Engineer: The target is an AsnC family transcriptional regulator from Ignicoccus, possibly one domain of it: MRGHKDLDELDYKILSLLMENARKGVREIARELNVSPATVHNRLKKMLSKGIIKGFVPLMDFSVLGYQVTAIIMLSVEGSKLKELEEELKNIKNVIAIYDITGDYDVLLIAKFKDVKALDFFVKDLLERKEIKKSVTHIAFNVVKEDFRVPL

The starting minibinder is: GPSEEEIKERILELIEFVIEEVDEKDGEELRKFAEDIAPYMPFEDFVYWVYRYALEIADETPEEKAERIREKAEEIMEMLREANQ

Folding the sequences together gives this model.
Amino acid sequence: MRGHKDLDELDYKILSLLMENARKGVREIARELNVSPATVHNRLKKMLSKGIIKGFVPLMDFSVLGYQVTAIIMLSVEGSKLKELEEELKNIKNVIAIYDITGDYDVLLIAKFKDVKALDFFVKDLLERKEIKKSVTHIAFNVVKEDFRVPL
Amino acid sequence: GPSEEEIKERILELIEFVIEEVDEKDGEELRKFAEDIAPYMPFEDFVYWVYRYALEIADETPEEKAERIREKAEEIMEMLREANQ
């Protein structure tokens, strides 16, 4: 269950409450966990400063916002150029996830587009890069689940 | 609309009000919390966390002063909404 050496049982309980409702206040969390507000404050400070909590965003249905296309894009990339490419791709707001993967491809992207034309333009633009040896693009028929929470 | 600096000044005024007029310990608690979290989140999230903490203090404060805390906290949120227009 716990795997981070800087986190203890109380830290995981705080994280669980925030994962359920990130709008819970410091004193509310303290009461639920039977600790002082100062304790909760100090644990939040620790987790924020260490990057364990990276921020607070709403969970959104992107299709309602006009992003009708979810693409899964795998890239085969020249090894000496992989890290540079990944740093560039991190800055593209349409790309919501980037993974180094095993197997025949090196990188997997999850990306959101308003339509197939925007996706096509993005892929064609990527393939102009000489370091990309090949790509495979899958368009998701449906987004059945897209939830960035895990059991603690 | 209001600048981030103007909103920060109003947050300081709220903190000082709590320290001087409500409960010194609660006010210093809020001040320390605000100082500690500000570097680690976008400004809007920071303001929201301070606002929520202020409301928690108000909920544990006698009503005549609690309403003043809520009023000051709501003014800060209104300034944030105006800044985002």

Analyst: Every structure and binding outcome here is a computed prediction, with no experiment behind it.

Engineer: What does R52N do in the binder's third helix?

Analyst: Predicted affinity is essentially unchanged. The arginine only grazes the target's R23 and G25, and asparagine brushes the same loop, including K24. Neither seems to contribute much, and the starting sequence remains the working design.

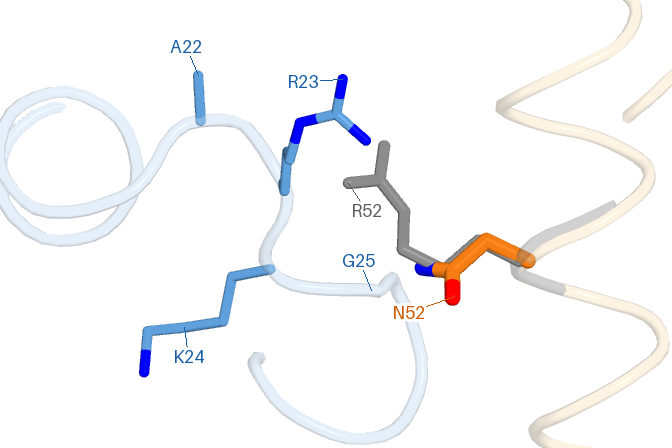
R52N beside target residues A22, R23, K24 and G25, with the old side chain gray, the new one orange and the target's residues blue. Each close-up shows one of several predicted models, with close polar atoms joined by dashes; the text follows the consensus of the predictions, so the two can differ.

Engineer: And E60H, farther along that helix?

Analyst: Predicted affinity falls sharply. The binder's E60 forms salt bridges with the target's R27 and R31, and with histidine there the complex has no reliable modelled arrangement. A mostly neutral ring probably cannot replace a negative charge facing these arginines, so E60 stays.

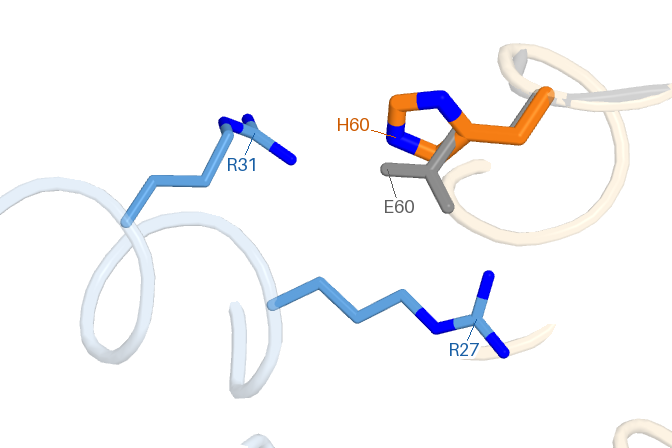
E60H, laid onto the earlier design's pose, with target residues R27 and R31.

Engineer: How does Y53K fare?

Analyst: It is predicted to weaken binding greatly. The binder's Y53 lies against the target's V26 and R27, whereas the lysine mutant cannot be placed with confidence. My inference is that a broad ring covers the valine and the arginine's stem well, while lysine offers less surface and brings positive charge close to R27. We keep the tyrosine.

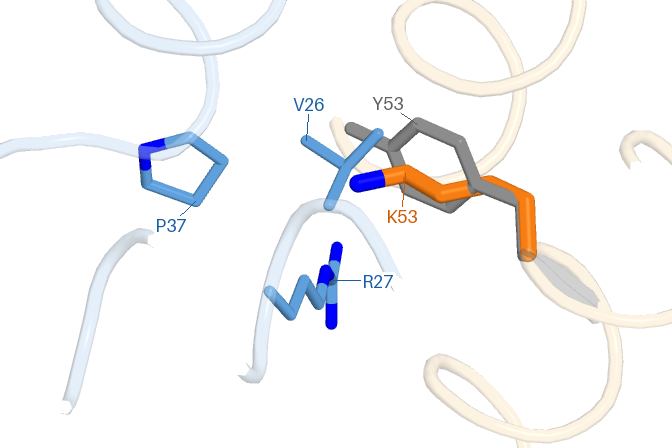
Y53K, superimposed on the earlier design's pose, with target residues V26, R27 and P37.

Engineer: What about lysine at binder position 60, E60K?

Analyst: That is expected to reduce affinity severely, again leaving no dependable bound structure. Lysine would face the target's R27 and R31 with a charge like their own. Histidine and lysine both remove the carboxylate, so the lost salt bridges are the likeliest shared cause, and the working design keeps its glutamate.

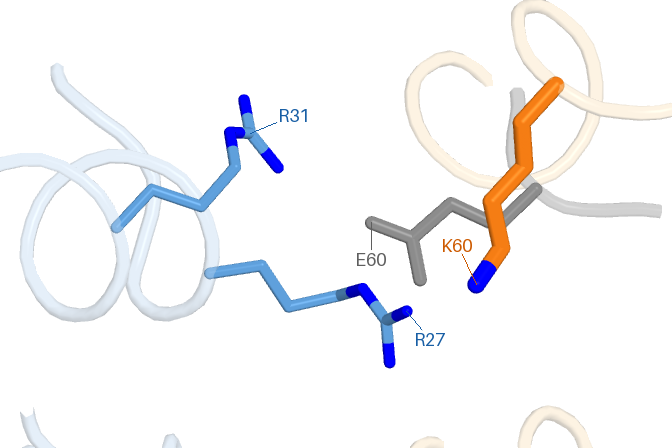
E60K with target residues R27 and R31.

Engineer: What happens with F33M, in the binder's second helix?

Analyst: It is predicted to be highly damaging and is set aside. Phenylalanine rests on the target's V26 and H41, but with methionine the docking becomes uncertain. Both side chains are hydrophobic, which suggests that the flat, rigid shape of the ring matters too.

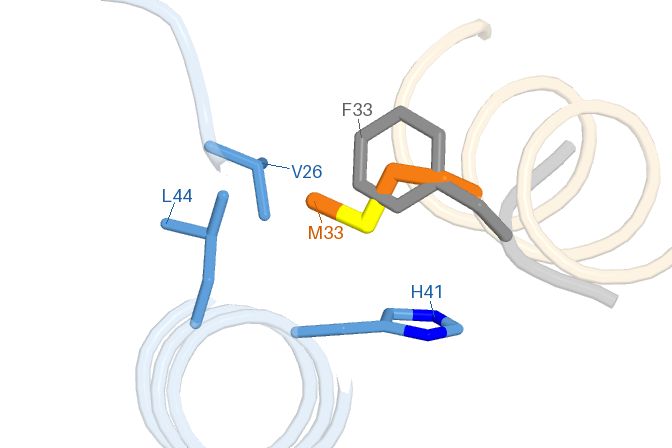
F33M with target residues V26, H41 and L44.

Engineer: And E56N, in the third helix?

Analyst: Predicted affinity drops steeply. The binder's E56 sits against the target's G25 and R27 and hydrogen-bonds to the backbone of V26, R27 and E28, despite the like charge of E28 nearby. That stretch begins a helix, where exposed backbone NH groups typically welcome a carboxylate. The asparagine mutant has no trustworthy placement, perhaps because its side chain is shorter and neutral. E56 is retained.

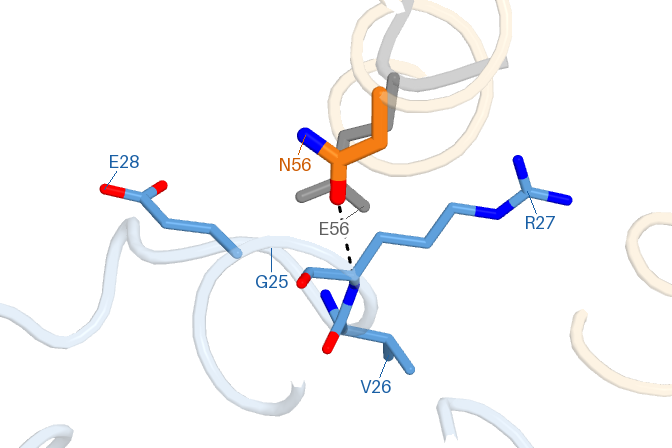
E56N with target residues G25, V26, R27 and E28.

Engineer: What does Y40I do, in the loop after the binder's second helix?

Analyst: It is predicted to strengthen binding. Tyrosine leans on the target's L48 and S49, while isoleucine meets K45 and L48. A compact, branched hydrocarbon plausibly fits the leucine and the lysine's stem better.

The effects spread, too. The binder's D45 now touches the target's F56, the binder's W49 gains the target's L18 and V26, and the binder's K32 is no longer close to the like-charged target K45. Any of these may contribute. This mutant becomes the working design.

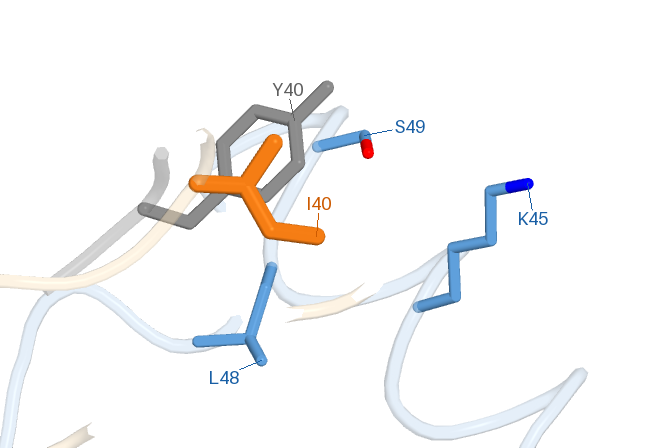
Y40I with target residues K45, L48 and S49.

Engineer: What if that position becomes asparagine, I40N?

Analyst: That is predicted to weaken binding drastically. Isoleucine's packing against the target's K45 and L48 gives way to a complex with no well-defined arrangement. Asparagine is of similar size but polar, and both tyrosine and isoleucine offer more nonpolar surface, which this spot seems to need. I40 stays.

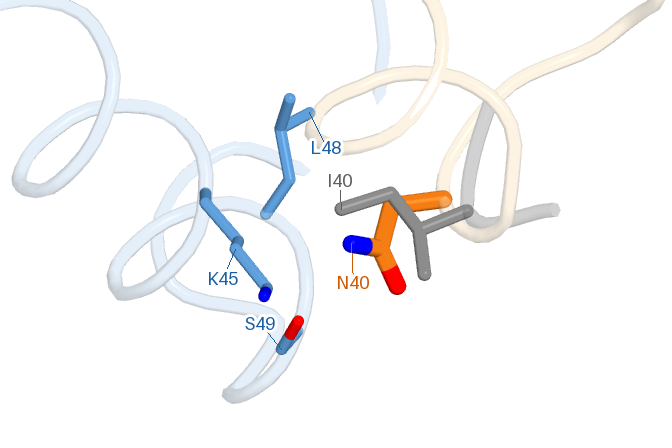
I40N, laid onto the earlier design's pose, with target residues K45, L48 and S49.

Engineer: How about E29R, in the second helix?

Analyst: Predicted affinity falls a long way. The binder's E29 makes a salt bridge with the target's R27, and the arginine mutant yields no convincing docked structure. Reversing the charge presumably turns attraction into repulsion, so the working design holds on to E29.

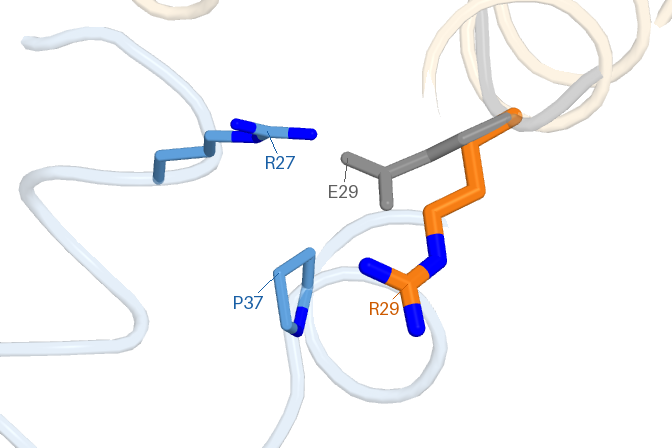
E29R, superimposed on the earlier design's pose, with target residues R27 and P37.

Engineer: And I37M, in the same helix?

Analyst: The change is expected to enhance affinity. Isoleucine only skims the target's K45 and L48, whereas methionine settles against H41, L44 and K45. Its longer, flexible side chain appears to reach a surface that isoleucine leaves uncovered. The binder's D45 also gains a hydrogen bond to the backbone of the target's F56, and the binder's W49 adds contact with the target's G25. The working design now carries both Y40I and I37M.

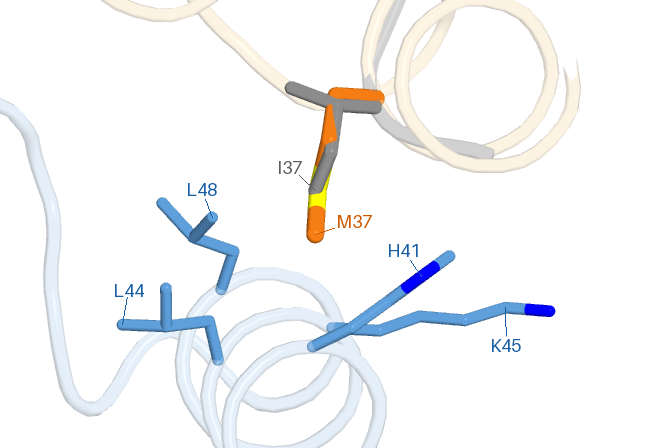
I37M with target residues H41, L44, K45 and L48.

Engineer: What comes of E6D, in the binder's first helix?

Analyst: It is predicted to be tolerated, with no clear gain or loss. Neither glutamate nor aspartate makes lasting contact with the target, and the charge is the same, so little effect is unsurprising. The working design is left as it is.

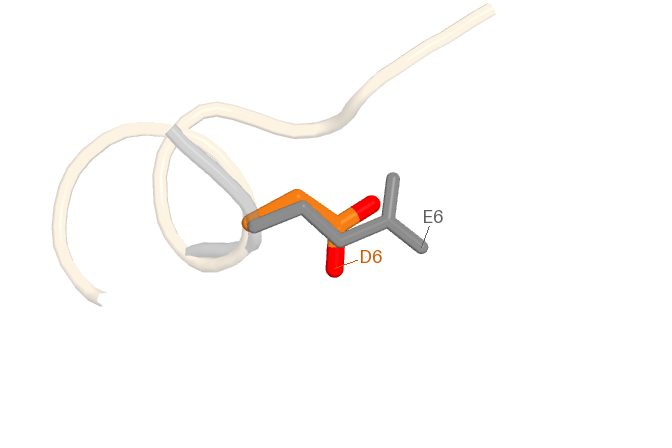
E6D, with no target residue near enough to be drawn.

Engineer: What about tyrosine at binder position 33, F33Y?

Analyst: It is expected to reduce affinity. Tyrosine still rests on the target's V26 and H41, but the binder's W49 loses the target's L44 and picks up K24. The added hydroxyl may disturb the neighboring packing, though the ring's own contacts do not explain the decline. Together with the methionine result, this points to a preference for a plain aromatic ring, and F33 remains.

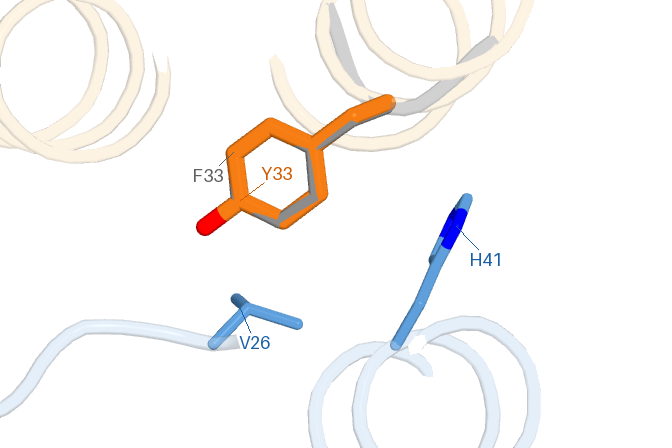
F33Y with target residues V26 and H41.

Engineer: How does W49V turn out, in the third helix?

Analyst: Predicted affinity falls. The binder's tryptophan spans the target's L18, G25, V26, L44 and F56, while valine keeps no steady hold on the target. The binder's M41 gains the target's F56, but the binder's M37 loses the target's H41, and the binder's K32 is again near the positive target K45. Valine is probably too small to bridge this largely hydrophobic patch, so we keep W49.

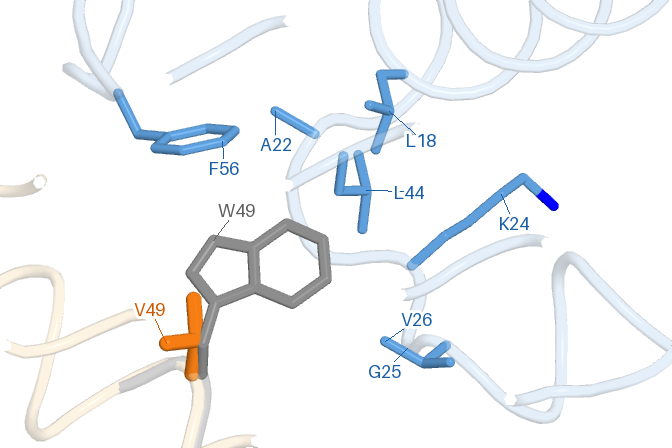
W49V with target residues including L18, G25, V26, L44 and F56.

Engineer: And D36V, in the second helix?

Analyst: It is predicted to be very damaging. The binder's aspartate packs against the target's H41 and K45, with a hydrogen bond to the histidine and a salt bridge to the lysine. Valine keeps only the packing on K45.

Elsewhere, the binder's K32, D45 and W49 lose, respectively, contact with the target's H41, the hydrogen bond to its F56 backbone and contact with its G25. The binder's E29 newly touches the target's P37. The polar bonds of D36 likely help hold the whole binder in position, and it stays.

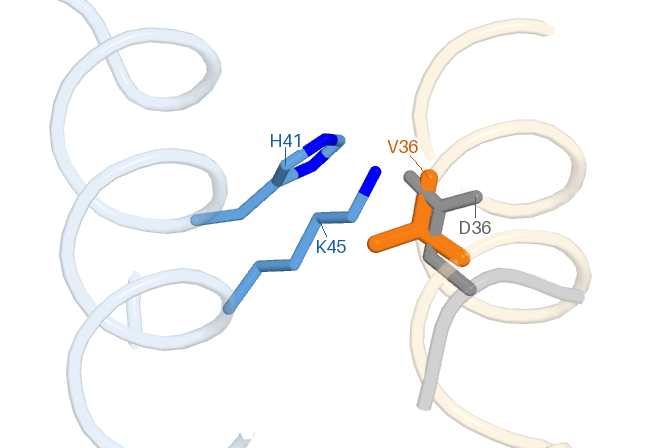
D36V with target residues H41 and K45.

Engineer: What does methionine do at binder position 49, W49M?

Analyst: This change is predicted to weaken binding. Of the target patch that tryptophan covers, methionine reaches only F56, and the binder's M37 again loses the target's H41. Valine and methionine are both hydrophobic, so what they lack is probably the breadth of the indole ring. The working design keeps tryptophan.

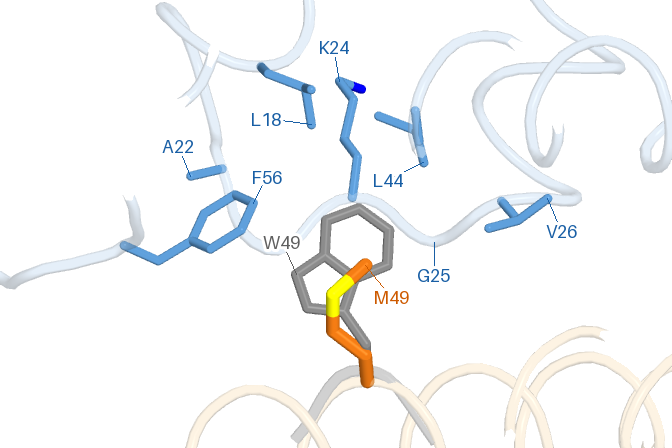
W49M with target residues including L18, G25, V26, L44 and F56.

Engineer: What about its neighbor in the binder, with Y48F?

Analyst: Predicted affinity holds about steady. Tyrosine both lies against the target's R23 and hydrogen-bonds to it, while phenylalanine preserves just the packing. The hydroxyl therefore seems dispensable, but removing it brings no clear benefit, and Y48 stays.

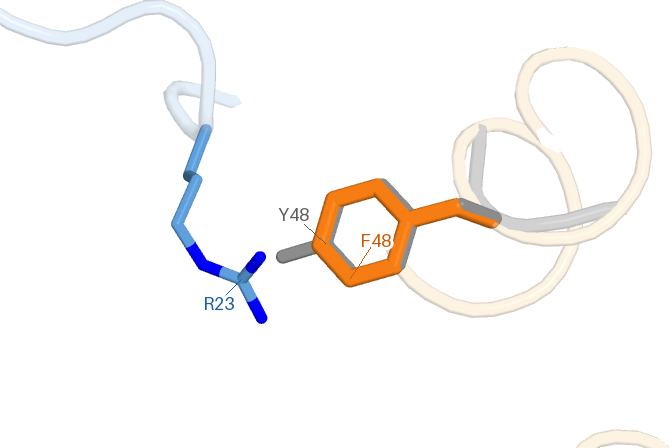
Y48F with target residue R23.

Engineer: And I57E, also in the third helix?

Analyst: It is expected to reduce affinity greatly, and is not carried forward. Isoleucine scarcely reaches the target's R27, whereas glutamate forms a salt bridge with it. The binder's K32 also comes close to the target's K45 again. These contacts do not account for so large a decline. Possibly isoleucine supports the binder's own packing, or another acid crowds those already around R27.

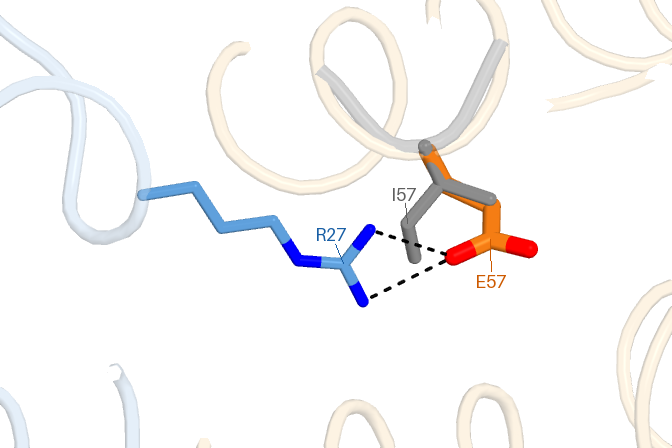
I57E with target residue R27.

Engineer: Which design comes out best overall?

Analyst: The one combining Y40I and I37M. Its predicted binding is far better than that of the starting design, and its interface is modelled with confidence.

Its sequence is: GPSEEEIKERILELIEFVIEEVDEKDGEELRKFAEDMAPIMPFEDFVYWVYRYALEIADETPEEKAERIREKAEEIMEMLREANQ

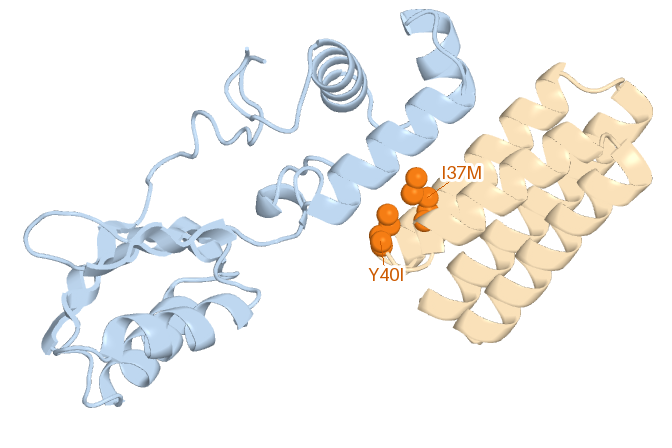
The whole final complex, with the target pale blue, the binder pale orange and the side chains changed by I37M and Y40I as orange spheres.

Engineer: So what does this target want from a binder?

Analyst: The predictions favor well-placed acids alongside closely fitted nonpolar side chains. The binder's E29 and E60 pair with the target's R27, and E60 also with R31. The binder's D26 pairs with R27 as well, though no mutant probes it. The binder's E56 binds the target backbone from V26 to E28, and its D36 engages the target's H41 and K45.

For packing, they favor broad rings on the binder: W49 across the target's L18, V26, L44 and F56, F33 on its V26 and H41, and Y53 on its V26 and R27. Along the target helix running through H41 to L48, they favor methionine's reach at binder position 37 and compact isoleucine at 40. Binder positions 6, 48 and 52 accept the changes tried with little predicted effect.

They argue against neutralizing or reversing the acids at binder positions 29, 36, 56 and 60, replacing the rings at 33, 49 and 53 with slimmer side chains, adding a hydroxyl at 33, or putting a small polar residue at 40. They also disfavor glutamate at 57, where a new salt bridge comes with much weaker predicted binding.